# Reshaping a minibinder for NADPH-quinone reductase

Our target was NADPH-quinone reductase from the Terrabacteria group.

Target sequence: MKTTIFLFHPNLATSRVNKALSKAAEDAGIHVRDIYEQYPDGKIDVAHEQKILSDVERIVFQFPMYWYSTPSLMKEWLDRVLEYGWAYGSNGNALHGKKVILAVTQGSGAQDYTKEGRF

Starting minibinder: QLLEQFKEVVKEVMRGFKGVVRGKAKARWRNENGDILFEAEFELDEDVTEEEFEELEEEFDEEIEELEENQ

Here is the predicted structure of the unmutated complex.
Amino acid sequence: MKTTIFLFHPNLATSRVNKALSKAAEDAGIHVRDIYEQYPDGKIDVAHEQKILSDVERIVFQFPMYWYSTPSLMKEWLDRVLEYGWAYGSNGNALHGKKVILAVTQGSGAQDYTKEGRF
Amino acid sequence: QLLEQFKEVVKEVMRGFKGVVRGKAKARWRNENGDILFEAEFELDEDVTEEEFEELEEEFDEEIEELEENQ
């Protein structure tokens, strides 16, 4: 089954778990795409992402969990790449039949300074 | 609390897939050591109404609560 991992980690160097998961996937021949590295300016190439999604049977979203939410680039990626008329809407069936896995890790290294640092 | 955060994050992402992905979706949560703390599977269908999707979210919430109680 052809699988691609879409990794959304703002600073992968600080996450031993996410690095290990990515390394294990690459050693198993699974393509890992580091989206923060691919788009450091946040300018997502929608057509490129859609082509990759079309070519795989299983999609893995790997990301750290932050305060009740996902990383900000992941939100933008989903909003832009899962486009009306392609991913949903009357002709939007591009991802039908594909399997999705959310590989969520505990996020600890990207806390906002406005959060309670001690709790 | 972490389990509650995980629950809300998964529901947010899965709501974004309503009508987009038709098939099975799986959510897997790992701690900082890489251990799998929780795993759940969703059946996503393009024809699911908003009400039906909310029922799936409630079932997911119940599964999470049951797992937390059983440790």

Every structure and outcome here was computed, and none was measured.

## Round 1: Gln5 to Asp, Phe17 to Tyr, Arg22 to Lys, Lys26 to Phe

Replacements were always made in the parent, the best binder so far. Initially, its Gln5 hydrogen-bonded to target Tyr68, Phe17 lay among target Phe61, Leu78, Leu82 and Val100, and Arg22 and Lys26 bonded backbone to backbone with the target.

The variant was a poorer predicted binder. It had no reliable placement, perhaps because the added hydroxyl suited that greasy patch badly.

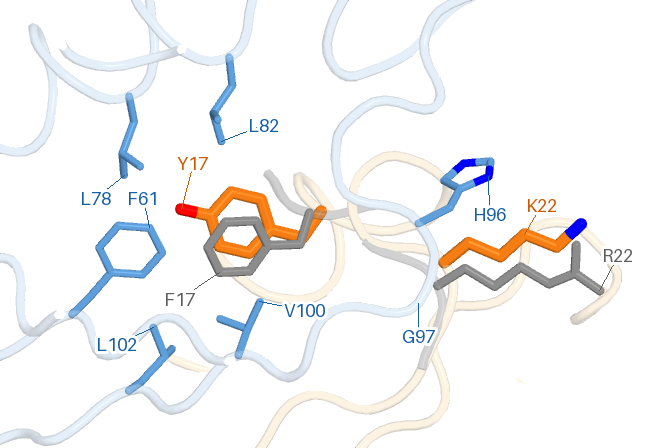
Phe17 to Tyr and Arg22 to Lys (old gray, new orange) near target Phe61, Leu82 and His96 (blue). These views use one predicted model apiece and draw its polar contacts as dashes; some don't hold up in repeat predictions, and the text doesn't count them.

## Round 2: Met14 to Ile, Val20 to Leu, Arg22 to Lys

Met14, on the binder's first helix, touched target Leu102. In the following loop, Val20 met target Leu82, Ala87, Tyr88 and Leu95, and Arg22 met target His96.

This set was computed to be unfavorable, and left no dependable structure to tell us why.

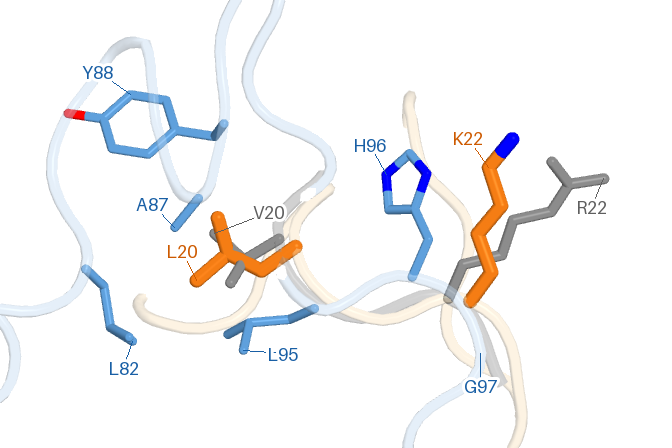
Val20 to Leu and Arg22 to Lys near target Tyr88 and His96.

## Round 3: Gln5 to Ala, Phe6 to Tyr, Val21 to Glu

Gln5 rested against target Met65, Trp67 and Tyr68, Phe6 against target Met65 and Val104, and Val21 against target Val100.

Out came a poorer predicted binder, its position uncertain. Losing a hydrogen-bonding amide or bringing charge to a nonpolar contact could have hurt.

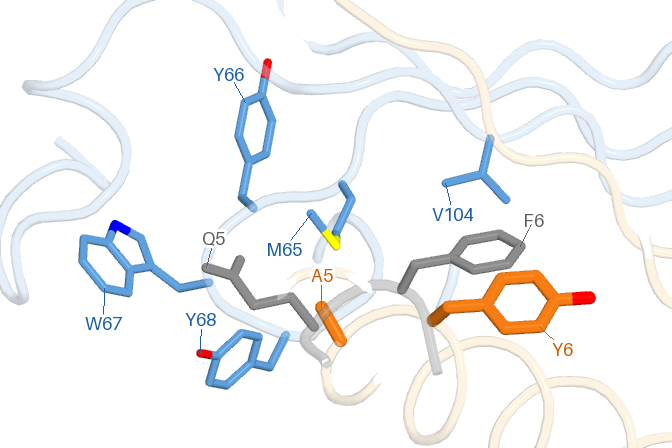
Gln5 to Ala and Phe6 to Tyr near target Met65 and Tyr68.

## Round 4: Val13 to Leu, Lys26 to Thr, Glu32 to Ser

Helical Val13 touched target Leu102, Lys26 on the first strand paired with target Val100 and Leu102, and loop residue Glu32 leaned on target Gln106.

This was a far better predicted binder, and became the parent. Leu13 additionally reached target Phe63 and Thr70, Thr26 kept the backbone bonds, and Ser32 made only glancing contact. Longer leucine may have filled a hydrophobic gap while threonine steadied the strand, but we cannot separate their effects.

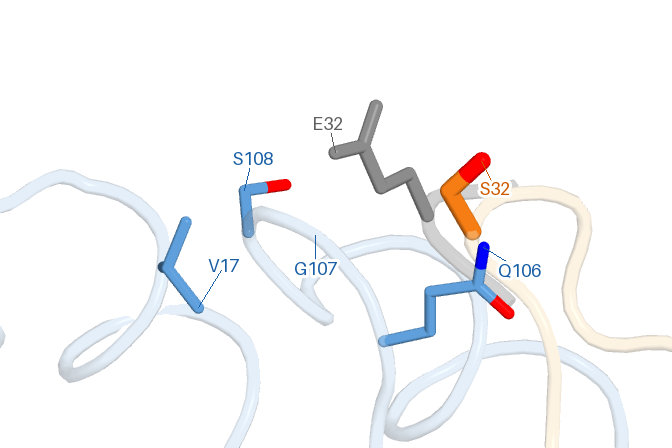
Glu32 to Ser near target Val17 and Gln106.

## Round 5: Gln5 to Arg, Phe17 to Gln, Lys24 to Arg, Trp29 to Phe

Gln5 bonded to target Tyr68, and Phe17 occupied the hydrophobic patch. Along the strand, Lys24 paired with target Val100 and Trp29 covered target Val104.

The combination was computed to be strongly unfavorable. No credible complex emerged; putting a polar amide where Phe17 had been was one plausible cause.

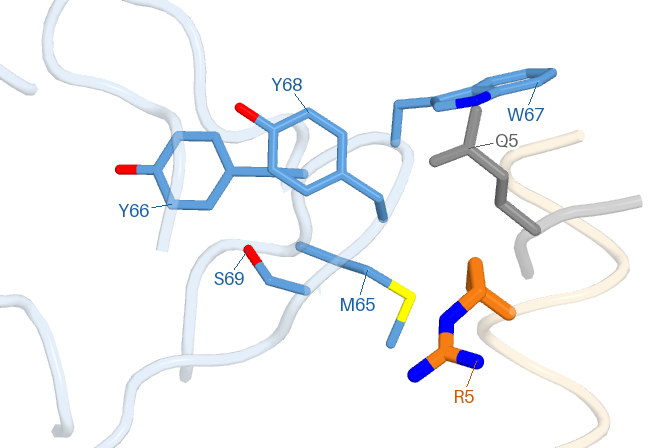
Gln5 to Arg near target Trp67 and Tyr68.

## Round 6: Glu4 to Tyr, Glu8 to Val, Arg22 to Gln, Leu37 to Phe

Both helical glutamates touched target Tyr68, Arg22 bonded to target His96 and Gly97, and Leu37, on the second strand, grazed target Gln106.

The result was a much poorer predicted binder, and it sat differently. Tyr4 and Val8 still met target Tyr68 and Phe37 found target Leu21, but Gln22 came away. The new hydrophobic groups may have encouraged a competing arrangement.

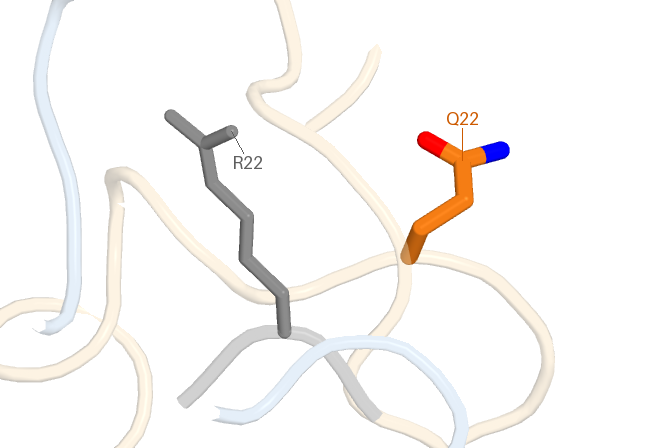
Arg22 to Gln, with the old binder overlaid on the new pose.

## Round 7: Gly16 to Gln

Gly16 sat in the first helix, with no lasting hold on the target.

Its replacement was computed to be favorable and was carried forward. Gln16 only brushed target Leu78, Asp79 and Leu82, while Val20 regained target Leu95 and Trp29 reached target Gln106. Glycine tends to loosen helices, so the benefit may have come from a steadier scaffold.

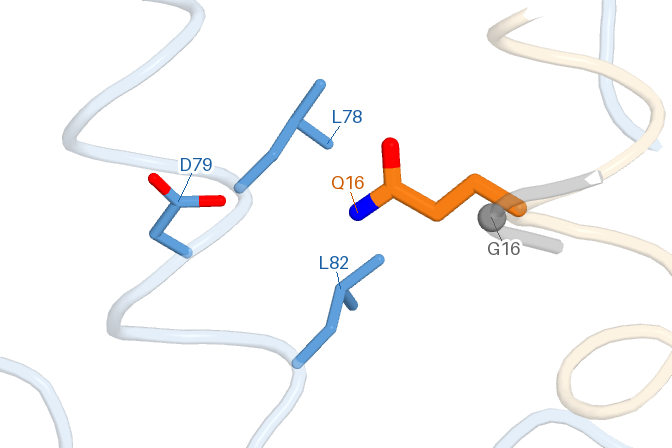
Gly16 to Gln near target Leu78, Asp79 and Leu82.

## Round 8: Phe6 to Met, Val9 to Ala, Ala27 to Lys, Arg28 to Lys

On the helix, Phe6 met target Val104, and Val9 met target Met65 and Ser69. On the strand, Ala27 skimmed target Leu102, and Arg28 paired with target Leu102 and Val104.

These changes made a far poorer predicted binder, without a convincing placement. Thinner packing, or lysine crowding a nonpolar surface, might explain it.

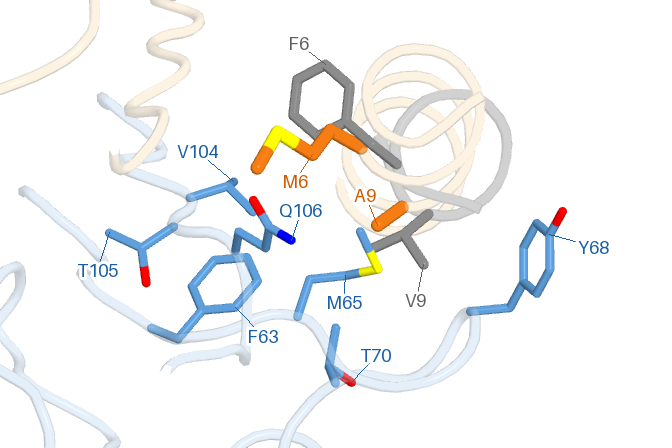
Val9 to Ala and Phe6 to Met near target Met65 and Val104.

## Round 9: Leu2 to Ile, Arg22 to Ala, Asn31 to Gly

Leu2, at the helix's beginning, touched target Met65 and Gln106. Arg22 hydrogen-bonded to target His96, and loop residue Asn31 grazed target Val17 and Gln106.

Predicted binding was essentially unchanged, so the parent stayed. Ile2 retained target Met65 and Gly31 lost contact. Ala22 still touched target His96 and bonded to Gly97, suggesting that arginine's side chain was dispensable.

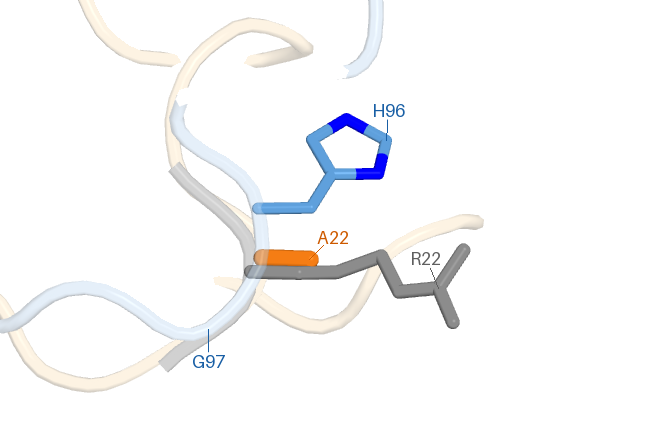
Arg22 to Ala near target His96 and Gly97.

## Round 10: Phe6 to Arg, Ala27 to Ser, Asn31 to Asp

Phe6 lay against target Val104, whereas Ala27 and Asn31 scarcely reached the target.

Together, the replacements were computed to be highly unfavorable. No trustworthy pose remained, though burying arginine's charge beside valine would probably be costly.

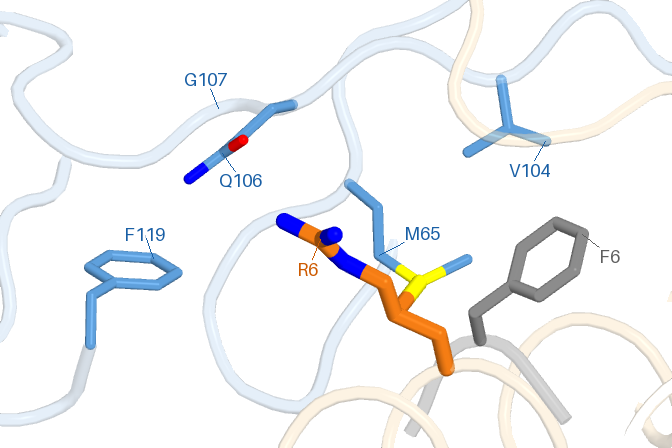
Phe6 to Arg near target Met65 and Val104.

## Round 11: Gln5 to Trp, Val21 to Met, Thr26 to Tyr, Gly34 to Met

Gln5 contacted target Tyr68, Val21 and Thr26 both engaged target Val100, and loop residue Gly34 skimmed target Val17.

Here we got a much poorer predicted binder that could not be placed reliably. Every side chain had grown, so crowding was a reasonable suspect.

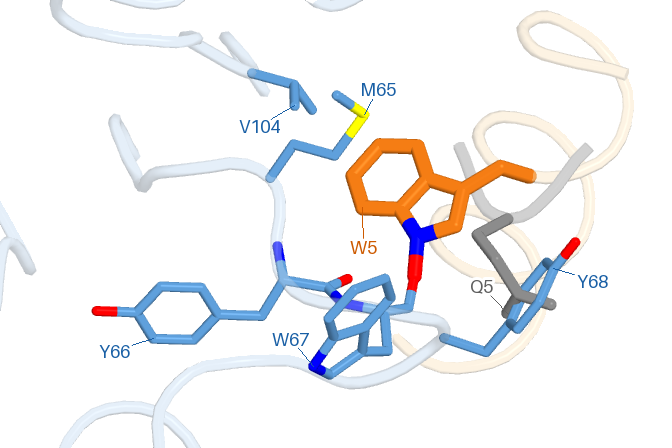
Gln5 to Trp near target Met65, Trp67 and Tyr68.

## Round 12: Val20 to Leu, Val21 to Lys, Trp29 to Phe

Val20 touched target Tyr88 and Leu95, Val21 target Val100, and Trp29 target Gln106.

The trio was computed to be unfavorable. Phe29 spread over target Met65 and Val104 through Gln106, but the loop rearranged: Leu20 took over target Val100, and Lys21 took Arg22's bond to target Gly97. Lysine may have avoided the nonpolar site and dragged the loop along.

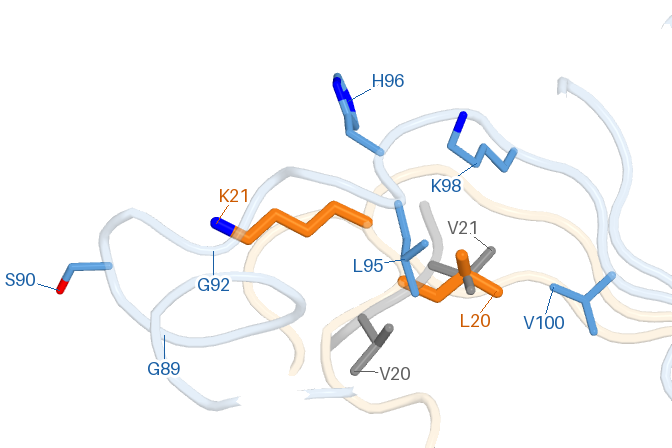
Val20 to Leu and Val21 to Lys near target Leu95, His96 and Val100.

## Round 13: Gly34 to Ala

Gly34, remember, only just reached target Val17.

One added methyl group gave a poorer predicted binder. Ala34 made no stable contact, the binder shifted, and its Met14 and Phe17 left target Leu102. This loop may have needed a backbone shape that glycine adopts most easily.

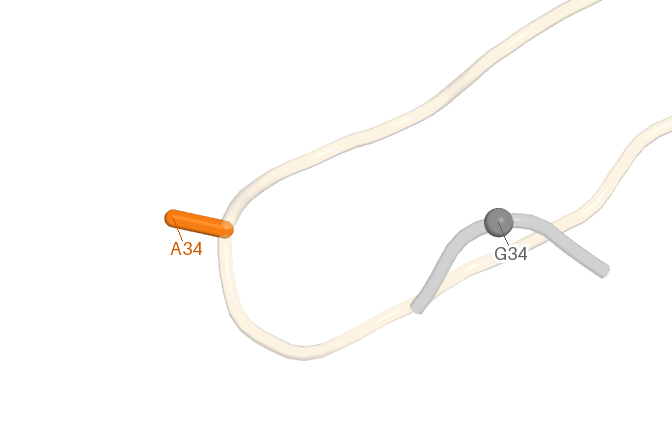
Gly34 to Ala, with the old binder superimposed on the new pose.

## Round 14: Arg22 to Ala

Arg22 held target His96 by packing and a hydrogen bond, and target Gly97 through its backbone.

The replacement was computed to be about neutral and was not kept. Ala22 preserved the packing and backbone bond, and binder Gly19 gained a backbone bond to target His96, possibly compensating.

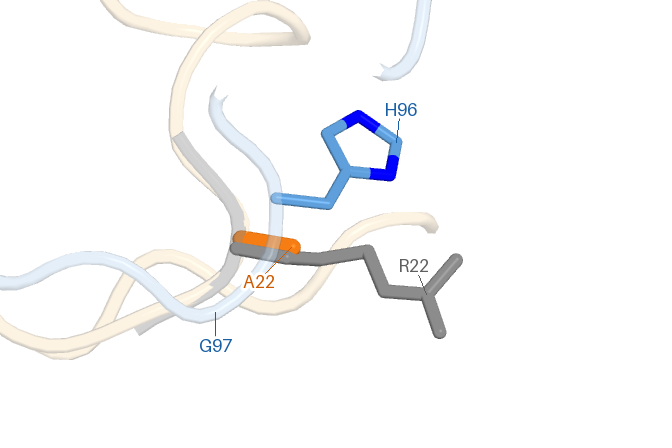
Arg22 to Ala beside target His96 and Gly97.

## Round 15: Leu2 to Val, Phe6 to Trp, Leu13 to Ile, Ala25 to Gln

Leu2, Phe6 and Leu13 rested on target Met65, Val104 and Leu102, respectively, while strand residue Ala25 brushed target Val100.

A far poorer predicted binder resulted. Trp6 and Ile13 both touched more of the target, but Val2 and Gln25 withdrew, and the shifted binder's loop lost target Val100 and Gly97. Altered side-chain shapes may have pried it away.

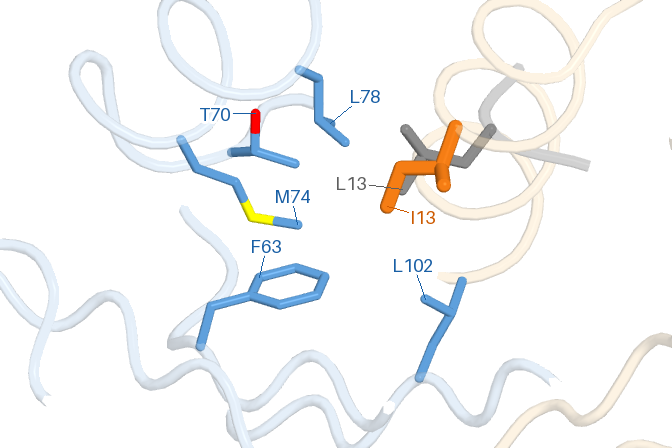
Leu13 to Ile near target Phe63, Thr70 and Leu102.

## Round 16: Val20 to Leu, Arg22 to Gly, Lys24 to Thr, Ile64 to Val

Val20 met target Tyr88 and Leu95, Arg22 bonded to target His96 and Gly97, and Lys24 paired with target Val100. Ile64, on the second helix, had no persistent target contact.

This set was computed to be favorable and was kept. Leu20 nestled against target Leu82, Ala87 and Tyr88. Gly22 and Thr24 lost the backbone bonds, but Gly19 bonded to target His96 and Ala25 settled on target Val100. Because Leu20 had also appeared in two poorer variants, any benefit from it probably depended on its neighbors.

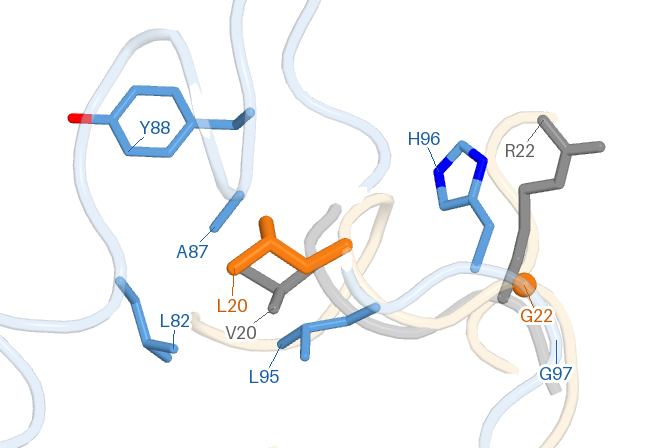
Val20 to Leu and Arg22 to Gly near target Leu82, Tyr88 and His96.

## The replacements carried forward

Round 16 gave the best design, a far better predicted binder than the start, with a confidently modelled interface. It carried Val13 to Leu, Gly16 to Gln, Val20 to Leu, Arg22 to Gly, Lys24 to Thr, Lys26 to Thr, Glu32 to Ser and Ile64 to Val.

Final sequence: QLLEQFKEVVKELMRQFKGLVGGTATARWRNSNGDILFEAEFELDEDVTEEEFEELEEEFDEEVEELEENQ

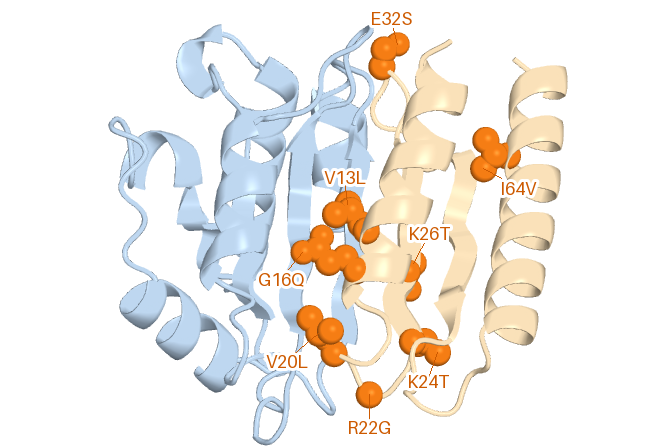
The final complex, with the target pale blue, the binder pale orange and changed side chains as orange spheres.

So what did this target want? The predictions favored a hydrophobic binder face, with Phe6, Val9, Leu13, Met14 and Phe17 covering the target's strands, and Leu20 and Val21 extending that cover from the loop. Binder Gln5 offered an amide to the backbone of target Tyr68, while binder positions 26, 28 and 30 paired as a strand with target Val100 through Gln106.

Single replacements favored glutamine over glycine at binder position 16 and glycine over alanine at 34, and showed little need for arginine at 22. Less certainly, since those changes came in groups, the predictions argued against charge at 5, 6 and 21, polar groups at 17, and extra bulk where the binder already fitted closely.